Side-chain changes in a minibinder against a heme-binding protein

The target was a heme-binding protein from Pseudomonadota.

Target sequence: MATKPVPHQNPYGERISLELAKQIAEAGEVFATKMGWNATICICDDGGHPVLLHRMSNGQFGSVELTLAKAYGATAFRRSTGIFHDDLAAGKFNTFWHLRQEAAIPLEGGYPIIVGGKVIGGIGVSGVGAAGLADGDSQVALAALEVVKGK

Starting binder sequence: MTELEKEAIEIIKKLLEKGDVDSLFMAMAVARFFILKSDSEEAIKILMKLFFEAKKRIVSKVSKGEYYERLEKQMEDLKVDYDELLERAKKQLS

The predicted pose of the binder on its target:
């Protein structure tokens, strides 16, 4: 049986362009609109610095700082921030040192942006409250990232 | 509604009927993709219903940790191309 690849070890690549970041954010907004959701979406580069932040017009402004933190954390740790949330809830590790770096809020909705096997940035999504779908932030992020799949 | 959307809807229904965890995740992914791309309100209403059915059944079968791990894997595995996505879904049904 082949050994499982070491998770979350994708190297960092050439940073995401603004043009691609706009395409990703637009796709997330289109999906959110079709689902009847309001989202705040942040794209950051491979250093965790924001490239753009879009808050849909009816989005709560309380999501802005959370969204920045999710994009940063997913990029900084090269993994979904939902993994942090579940690990914290299960007591699997202490996340206080993450907070000191303004690292990921341990809340779902952050994902690394991976192109050609390399992390070029990250996406964060907050503010999605869909009836019966607790992971709405993640679903908007996943829809947004469809524009980079297969690239 | 386009012919490709009609085909996707039928494939999603078959994945839901098969009902194993892998098929349910594929059904949810195909529905999400076609909702994103569709200009048909009729198709989107059907796809949303199928999307939430898949999601509801998945969460009854897997832990939250496994749920997010599988979603992350799906993002790496799926392609932007409509035909390739549907071909992968069809292979999973067989």

All structures and outcomes described here were predicted by a structural model, and none was verified by measurement.

The first variant put glutamine in place of Met28, a residue in binder helix 2 that only grazed the target's Gln139. The modelled interface deteriorated sharply, and the starting design remained the parent sequence. Glutamine made the same marginal contact, but the binder shifted on the target, suggesting that the nonpolar methionine had helped maintain the binder's own shape.

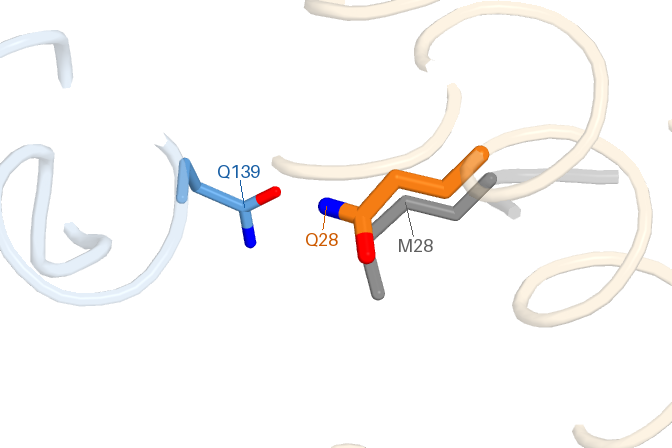
Glutamine (orange) in place of binder Met28 (gray), with target Gln139 (blue). In every panel, a dashed line is a polar contact in that particular model; the text follows the consensus of the predictions, so the two can differ.

Phenylalanine was tried in place of Leu71, which lay in helix 4 against the target's Leu142. The predicted loss was large, and leucine was retained. The binder could no longer be placed with confidence, perhaps because a rigid aromatic ring did not fit the space that leucine had filled.

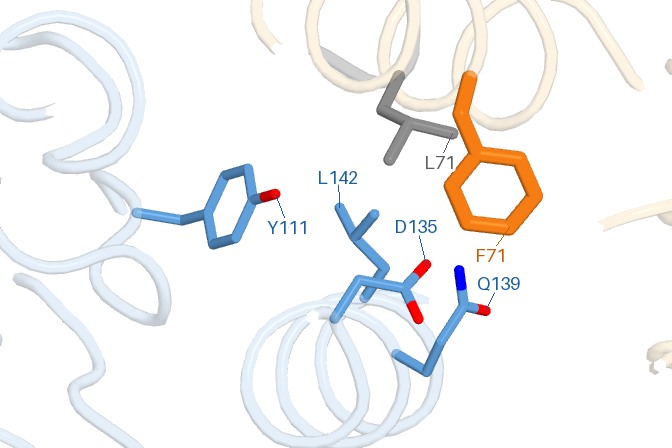
Phenylalanine in place of binder Leu71, with target Tyr111, Asp135, Gln139 and Leu142.

In helix 3, lysine went in place of Met48, which rested on the target's Met35. The modelled interaction got much stronger, and this variant became the parent sequence. Lysine still lay against Met35 and added a hydrogen bond to the backbone of target Lys34. Its hydrocarbon stem probably stood in for methionine, while its amino group supplied a donor that methionine lacked.

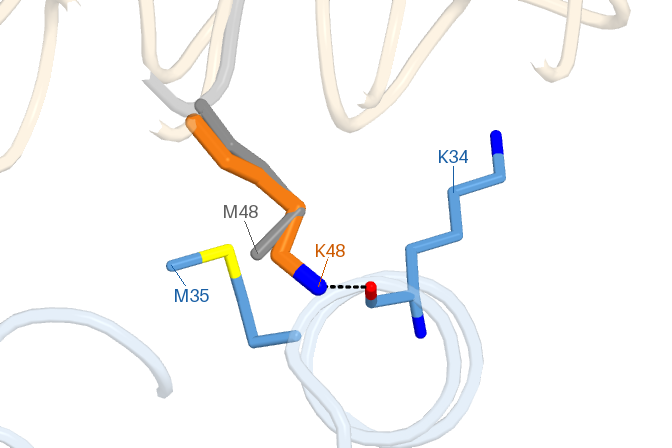
Lysine in place of binder Met48, with target Lys34 and Met35.

The next change was tyrosine in place of Glu72, a helix 4 residue that touched the target's Ser80 and hydrogen-bonded to its backbone. The modelled interface was about as good as before, and the change was set aside. The ring spread across target Arg79, Ser80, Tyr111 and Pro112, but the Ser80 hydrogen bond disappeared, as did a backbone hydrogen bond between binder Gln74 and target Lys149. Broader packing may have just offset those losses.

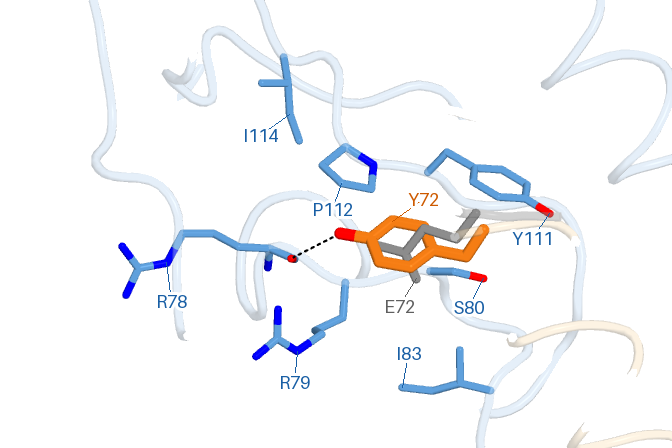
Tyrosine in place of binder Glu72, with target residues including Arg79, Ser80, Tyr111 and Pro112.

Phenylalanine in place of Arg32 altered a helix 2 residue that lay across the target's Phe31, Leu142 and Ala143 and hydrogen-bonded to Gln139. The change was predicted to be harmful and was dropped. The ring kept the nonpolar contacts without the hydrogen bond, while binder Leu36 left target Ala27 and Val30 for Ala143. Arginine apparently suited this patch because it could both cover it and bond to its polar edge.

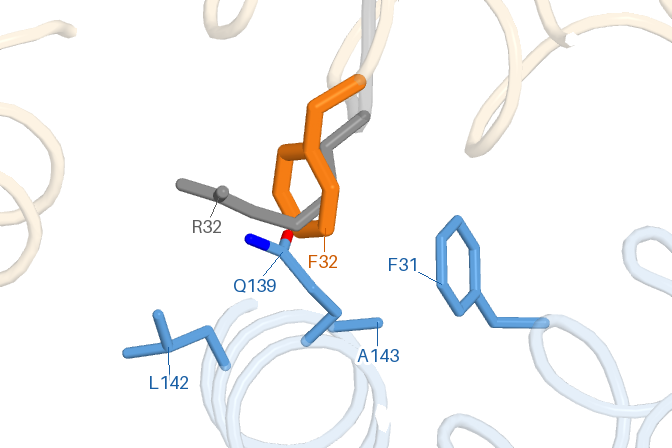
Phenylalanine in place of binder Arg32, with target Phe31, Gln139, Leu142 and Ala143.

Another variant carried tyrosine in place of Asp77, in helix 4, which had no consistent contact with the target. The modelled interface improved, and Tyr77 joined Lys48 in the parent sequence. The new residue made a backbone hydrogen bond with target Lys149. Elsewhere, binder Arg32, Tyr68 and Leu78 gained packing against target Gln139, His85 and Leu145, respectively, while binder Gln74 lost its bond to Lys149 and Met75 left Leu145. The benefit may therefore have come from the helix settling differently, more than from the ring itself.

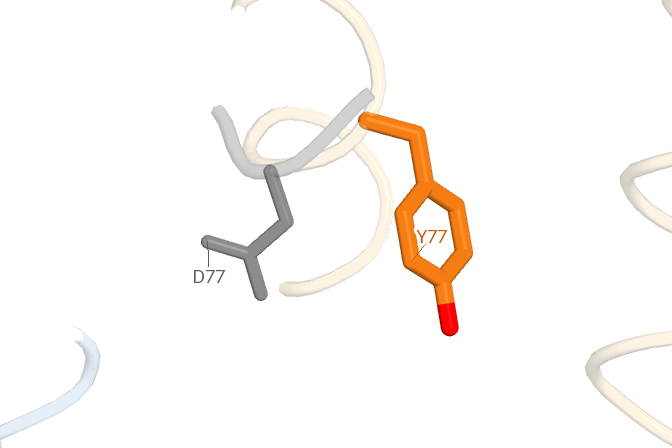
Tyrosine in place of binder Asp77, with no target residue near enough to be shown.

Threonine was then put in place of Val80, a loop residue with a backbone hydrogen bond to the target's Lys149. The modelled interaction got weaker, so valine stayed. Threonine only brushed target Glu146 and Lys149, and binder Tyr77 and Leu78 lost their backbone hydrogen bonds to target Lys149 and Gly150. Since the two side chains are similar in shape, the added polarity probably unsettled this stretch.

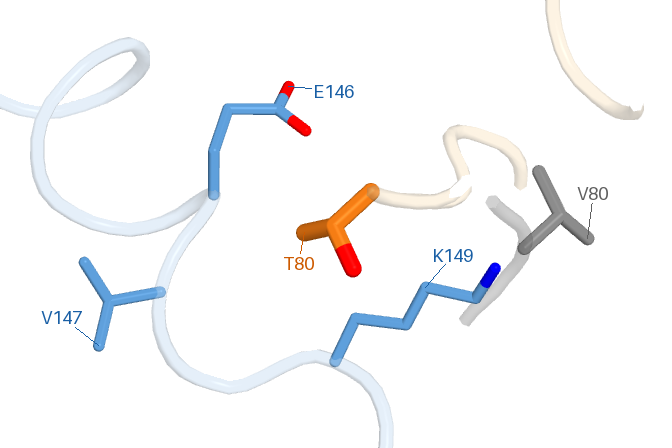
Threonine in place of binder Val80, with the old binder overlaid on the new pose beside target Glu146, Val147 and Lys149.

Tyrosine in place of Glu69 changed a helix 4 residue that leaned on the target's Ile83. There was no clear predicted gain or loss, and the parent sequence stood. Tyrosine kept that contact and also reached target Lys4 and Pro5. Packing so near the end of the target chain, which may be mobile, seemed to be worth little.

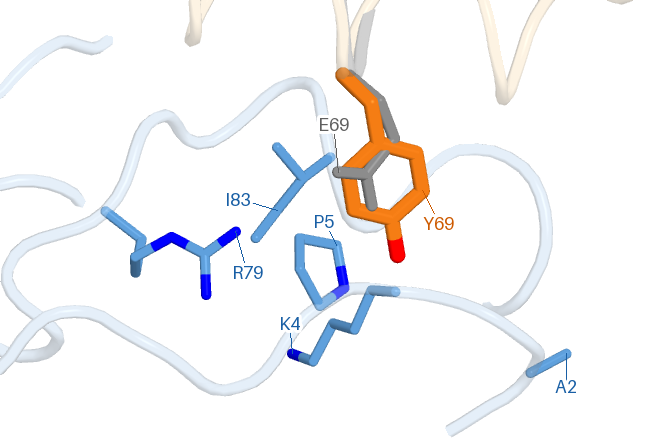
Tyrosine in place of binder Glu69, with target residues including Lys4, Pro5 and Ile83.

Tyrosine in place of Glu72 came up again, now alongside Tyr77. Here the glutamate touched the target's Arg79, Ser80 and Ile83 and hydrogen-bonded to the Ser80 backbone. The change was predicted to be harmless but no real help, and it was not kept. Tyrosine added target Tyr111 and Pro112 to those contacts and bonded to the backbone of target Arg78 instead, apparently an even trade.

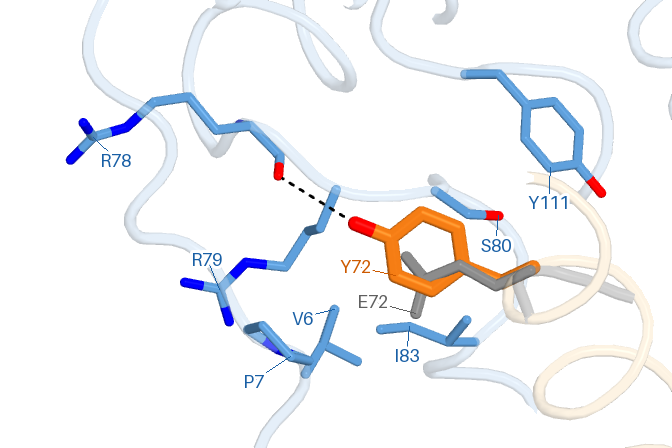
Tyrosine in place of binder Glu72, with target residues including Arg78, Arg79, Ser80, Ile83 and Tyr111.

In helix 2, tyrosine went in place of Phe33, whose ring sat against the target's Glu146. The modelled interaction held roughly steady, and phenylalanine remained. Tyrosine contacted both Glu146 and target Lys149, so the ring probably did the same job, with little contribution from the hydroxyl.

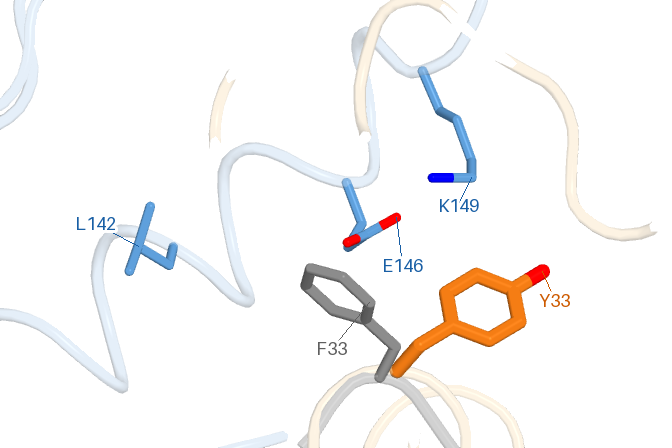
Tyrosine in place of binder Phe33, with target Leu142, Glu146 and Lys149.

Aspartate was tried in place of Tyr82, a helix 5 residue that scarcely reached the target's Lys149. The predicted effect was about neutral, and the change was not carried forward. Aspartate formed a salt bridge with Lys149, and binder Glu69 paired with target Lys4, but binder Tyr77 lost its backbone hydrogen bond to Lys149. That lysine may simply have exchanged partners.

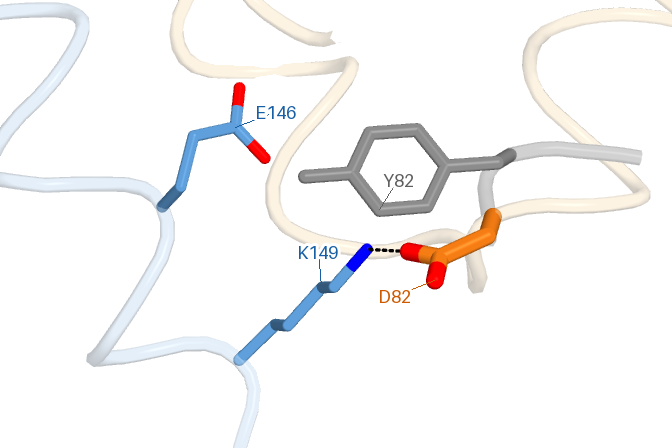
Aspartate in place of binder Tyr82, with target Glu146 and Lys149.

Serine in place of Lys37 shortened a helix 2 side chain that made only glancing contact with the target's Lys34. The modelled interface was essentially unaffected, and the parent sequence was retained. Serine was just as peripheral, suggesting that neither length nor charge mattered much here.

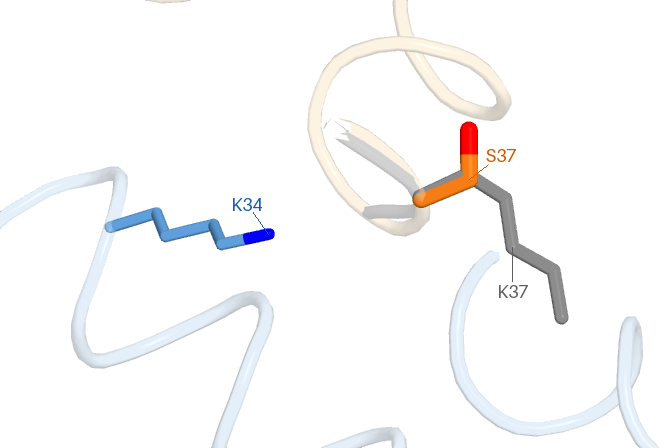
Serine in place of binder Lys37, with target Lys34.

Arginine was put in place of Phe33, the ring lying on the target's Glu146. The result was a predicted loss, and the change was discarded. Arginine stayed against Glu146 and formed a salt bridge with it, but binder Tyr68, Met75 and Tyr77 lost their respective contacts with target His85, Pro112 and Lys149. Given that tyrosine had been tolerated, a ring here may have helped seat the binder in a way that a charge pair could not.

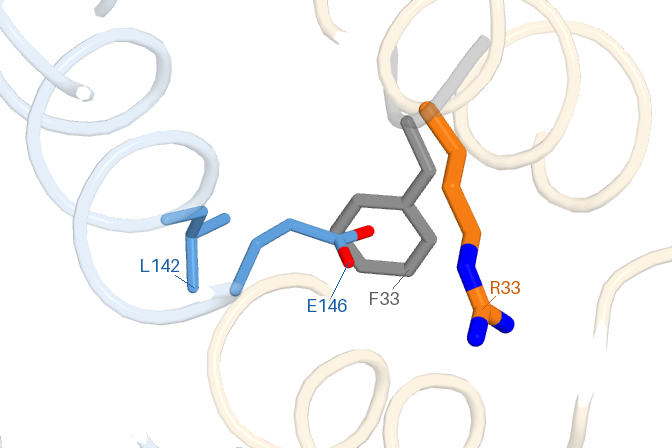
Arginine in place of binder Phe33, with target Leu142 and Glu146.

Arginine in place of Val80 revisited the loop position that had a backbone hydrogen bond to the target's Lys149. The modelled interaction got far weaker, and valine was again kept. Arginine found no lasting target contact. Binder Met75 gained packing on target Leu142 and Leu145, but binder Tyr68 came away from target Gly82 and His85. Together with the threonine result, this suggested that the loop needed a compact nonpolar residue.

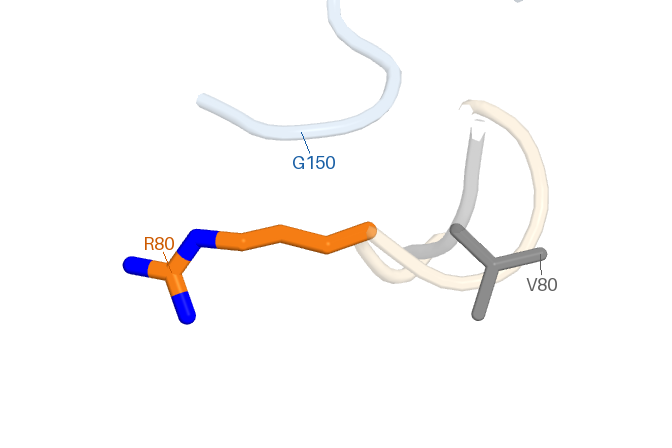
Arginine in place of binder Val80, with target Gly150.

Proline went in place of Glu72, which contacted the target's Arg79, Ser80 and Ile83 and bonded to the Ser80 backbone. The modelled interface deteriorated greatly, and the change was rejected. Proline had no stable contact with the target, and binder Arg32, Phe33 and Tyr68 lost packing against target Gln139, Glu146 and Gly82, respectively. Because tyrosine had given up the Ser80 bond at no net cost, the likelier cause was distortion of helix 4 by proline, which lacks a backbone amide hydrogen.

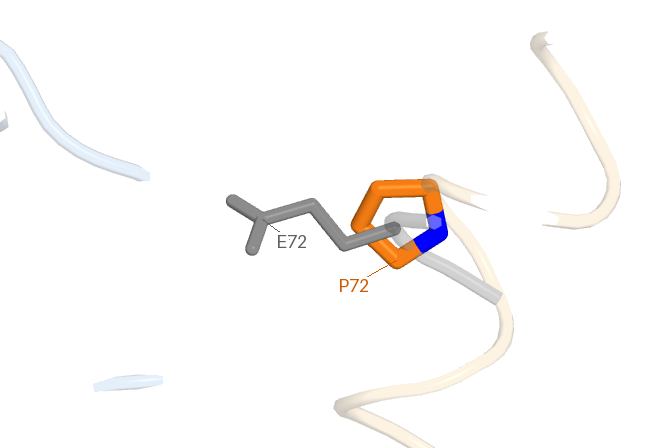
Proline in place of binder Glu72, with the old binder overlaid on the new pose and no target residue near enough to be shown.

The best design carried lysine in place of Met48 and tyrosine in place of Asp77. Its interface was confidently modelled and represented a large predicted gain over the start.

Final binder sequence: MTELEKEAIEIIKKLLEKGDVDSLFMAMAVARFFILKSDSEEAIKILKKLFFEAKKRIVSKVSKGEYYERLEKQMEYLKVDYDELLERAKKQLS

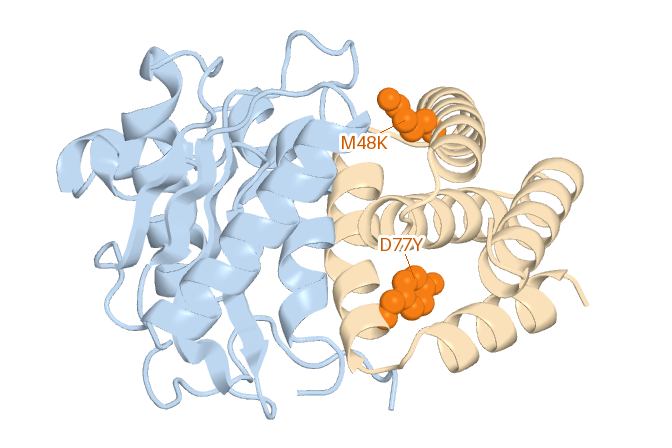
The final complex, with the target pale blue, the binder pale orange and binder Lys48 and Tyr77 as orange spheres.

Overall, the predictions favored nonpolar packing bordered by hydrogen bonds, often involving backbone. Binder Ile35, Leu36, Phe51 and Phe52 covered the target surface around Phe31, Met35 and Trp37, while binder Leu71 met target Leu142 and binder Met75 met target Tyr111, Pro112 and Ile114. Long side chains able to both pack and donate a hydrogen bond were preferred at binder positions 32 and 48. Binder Lys55 and Tyr67 supplied polar partners for target Asp135, although neither was varied.

The predictions also favored an aromatic ring at binder position 33, tyrosine over aspartate at 77 and valine at 80, with backbone hydrogen bonds to target Lys149 and Gly150. Position 72 accepted glutamate or tyrosine. The changes to avoid were polar replacements for Met28 or Val80, phenylalanine at 32 or 71, arginine at 33 and proline at 72. Extra contacts or salt bridges at the rim did not by themselves bring a predicted gain.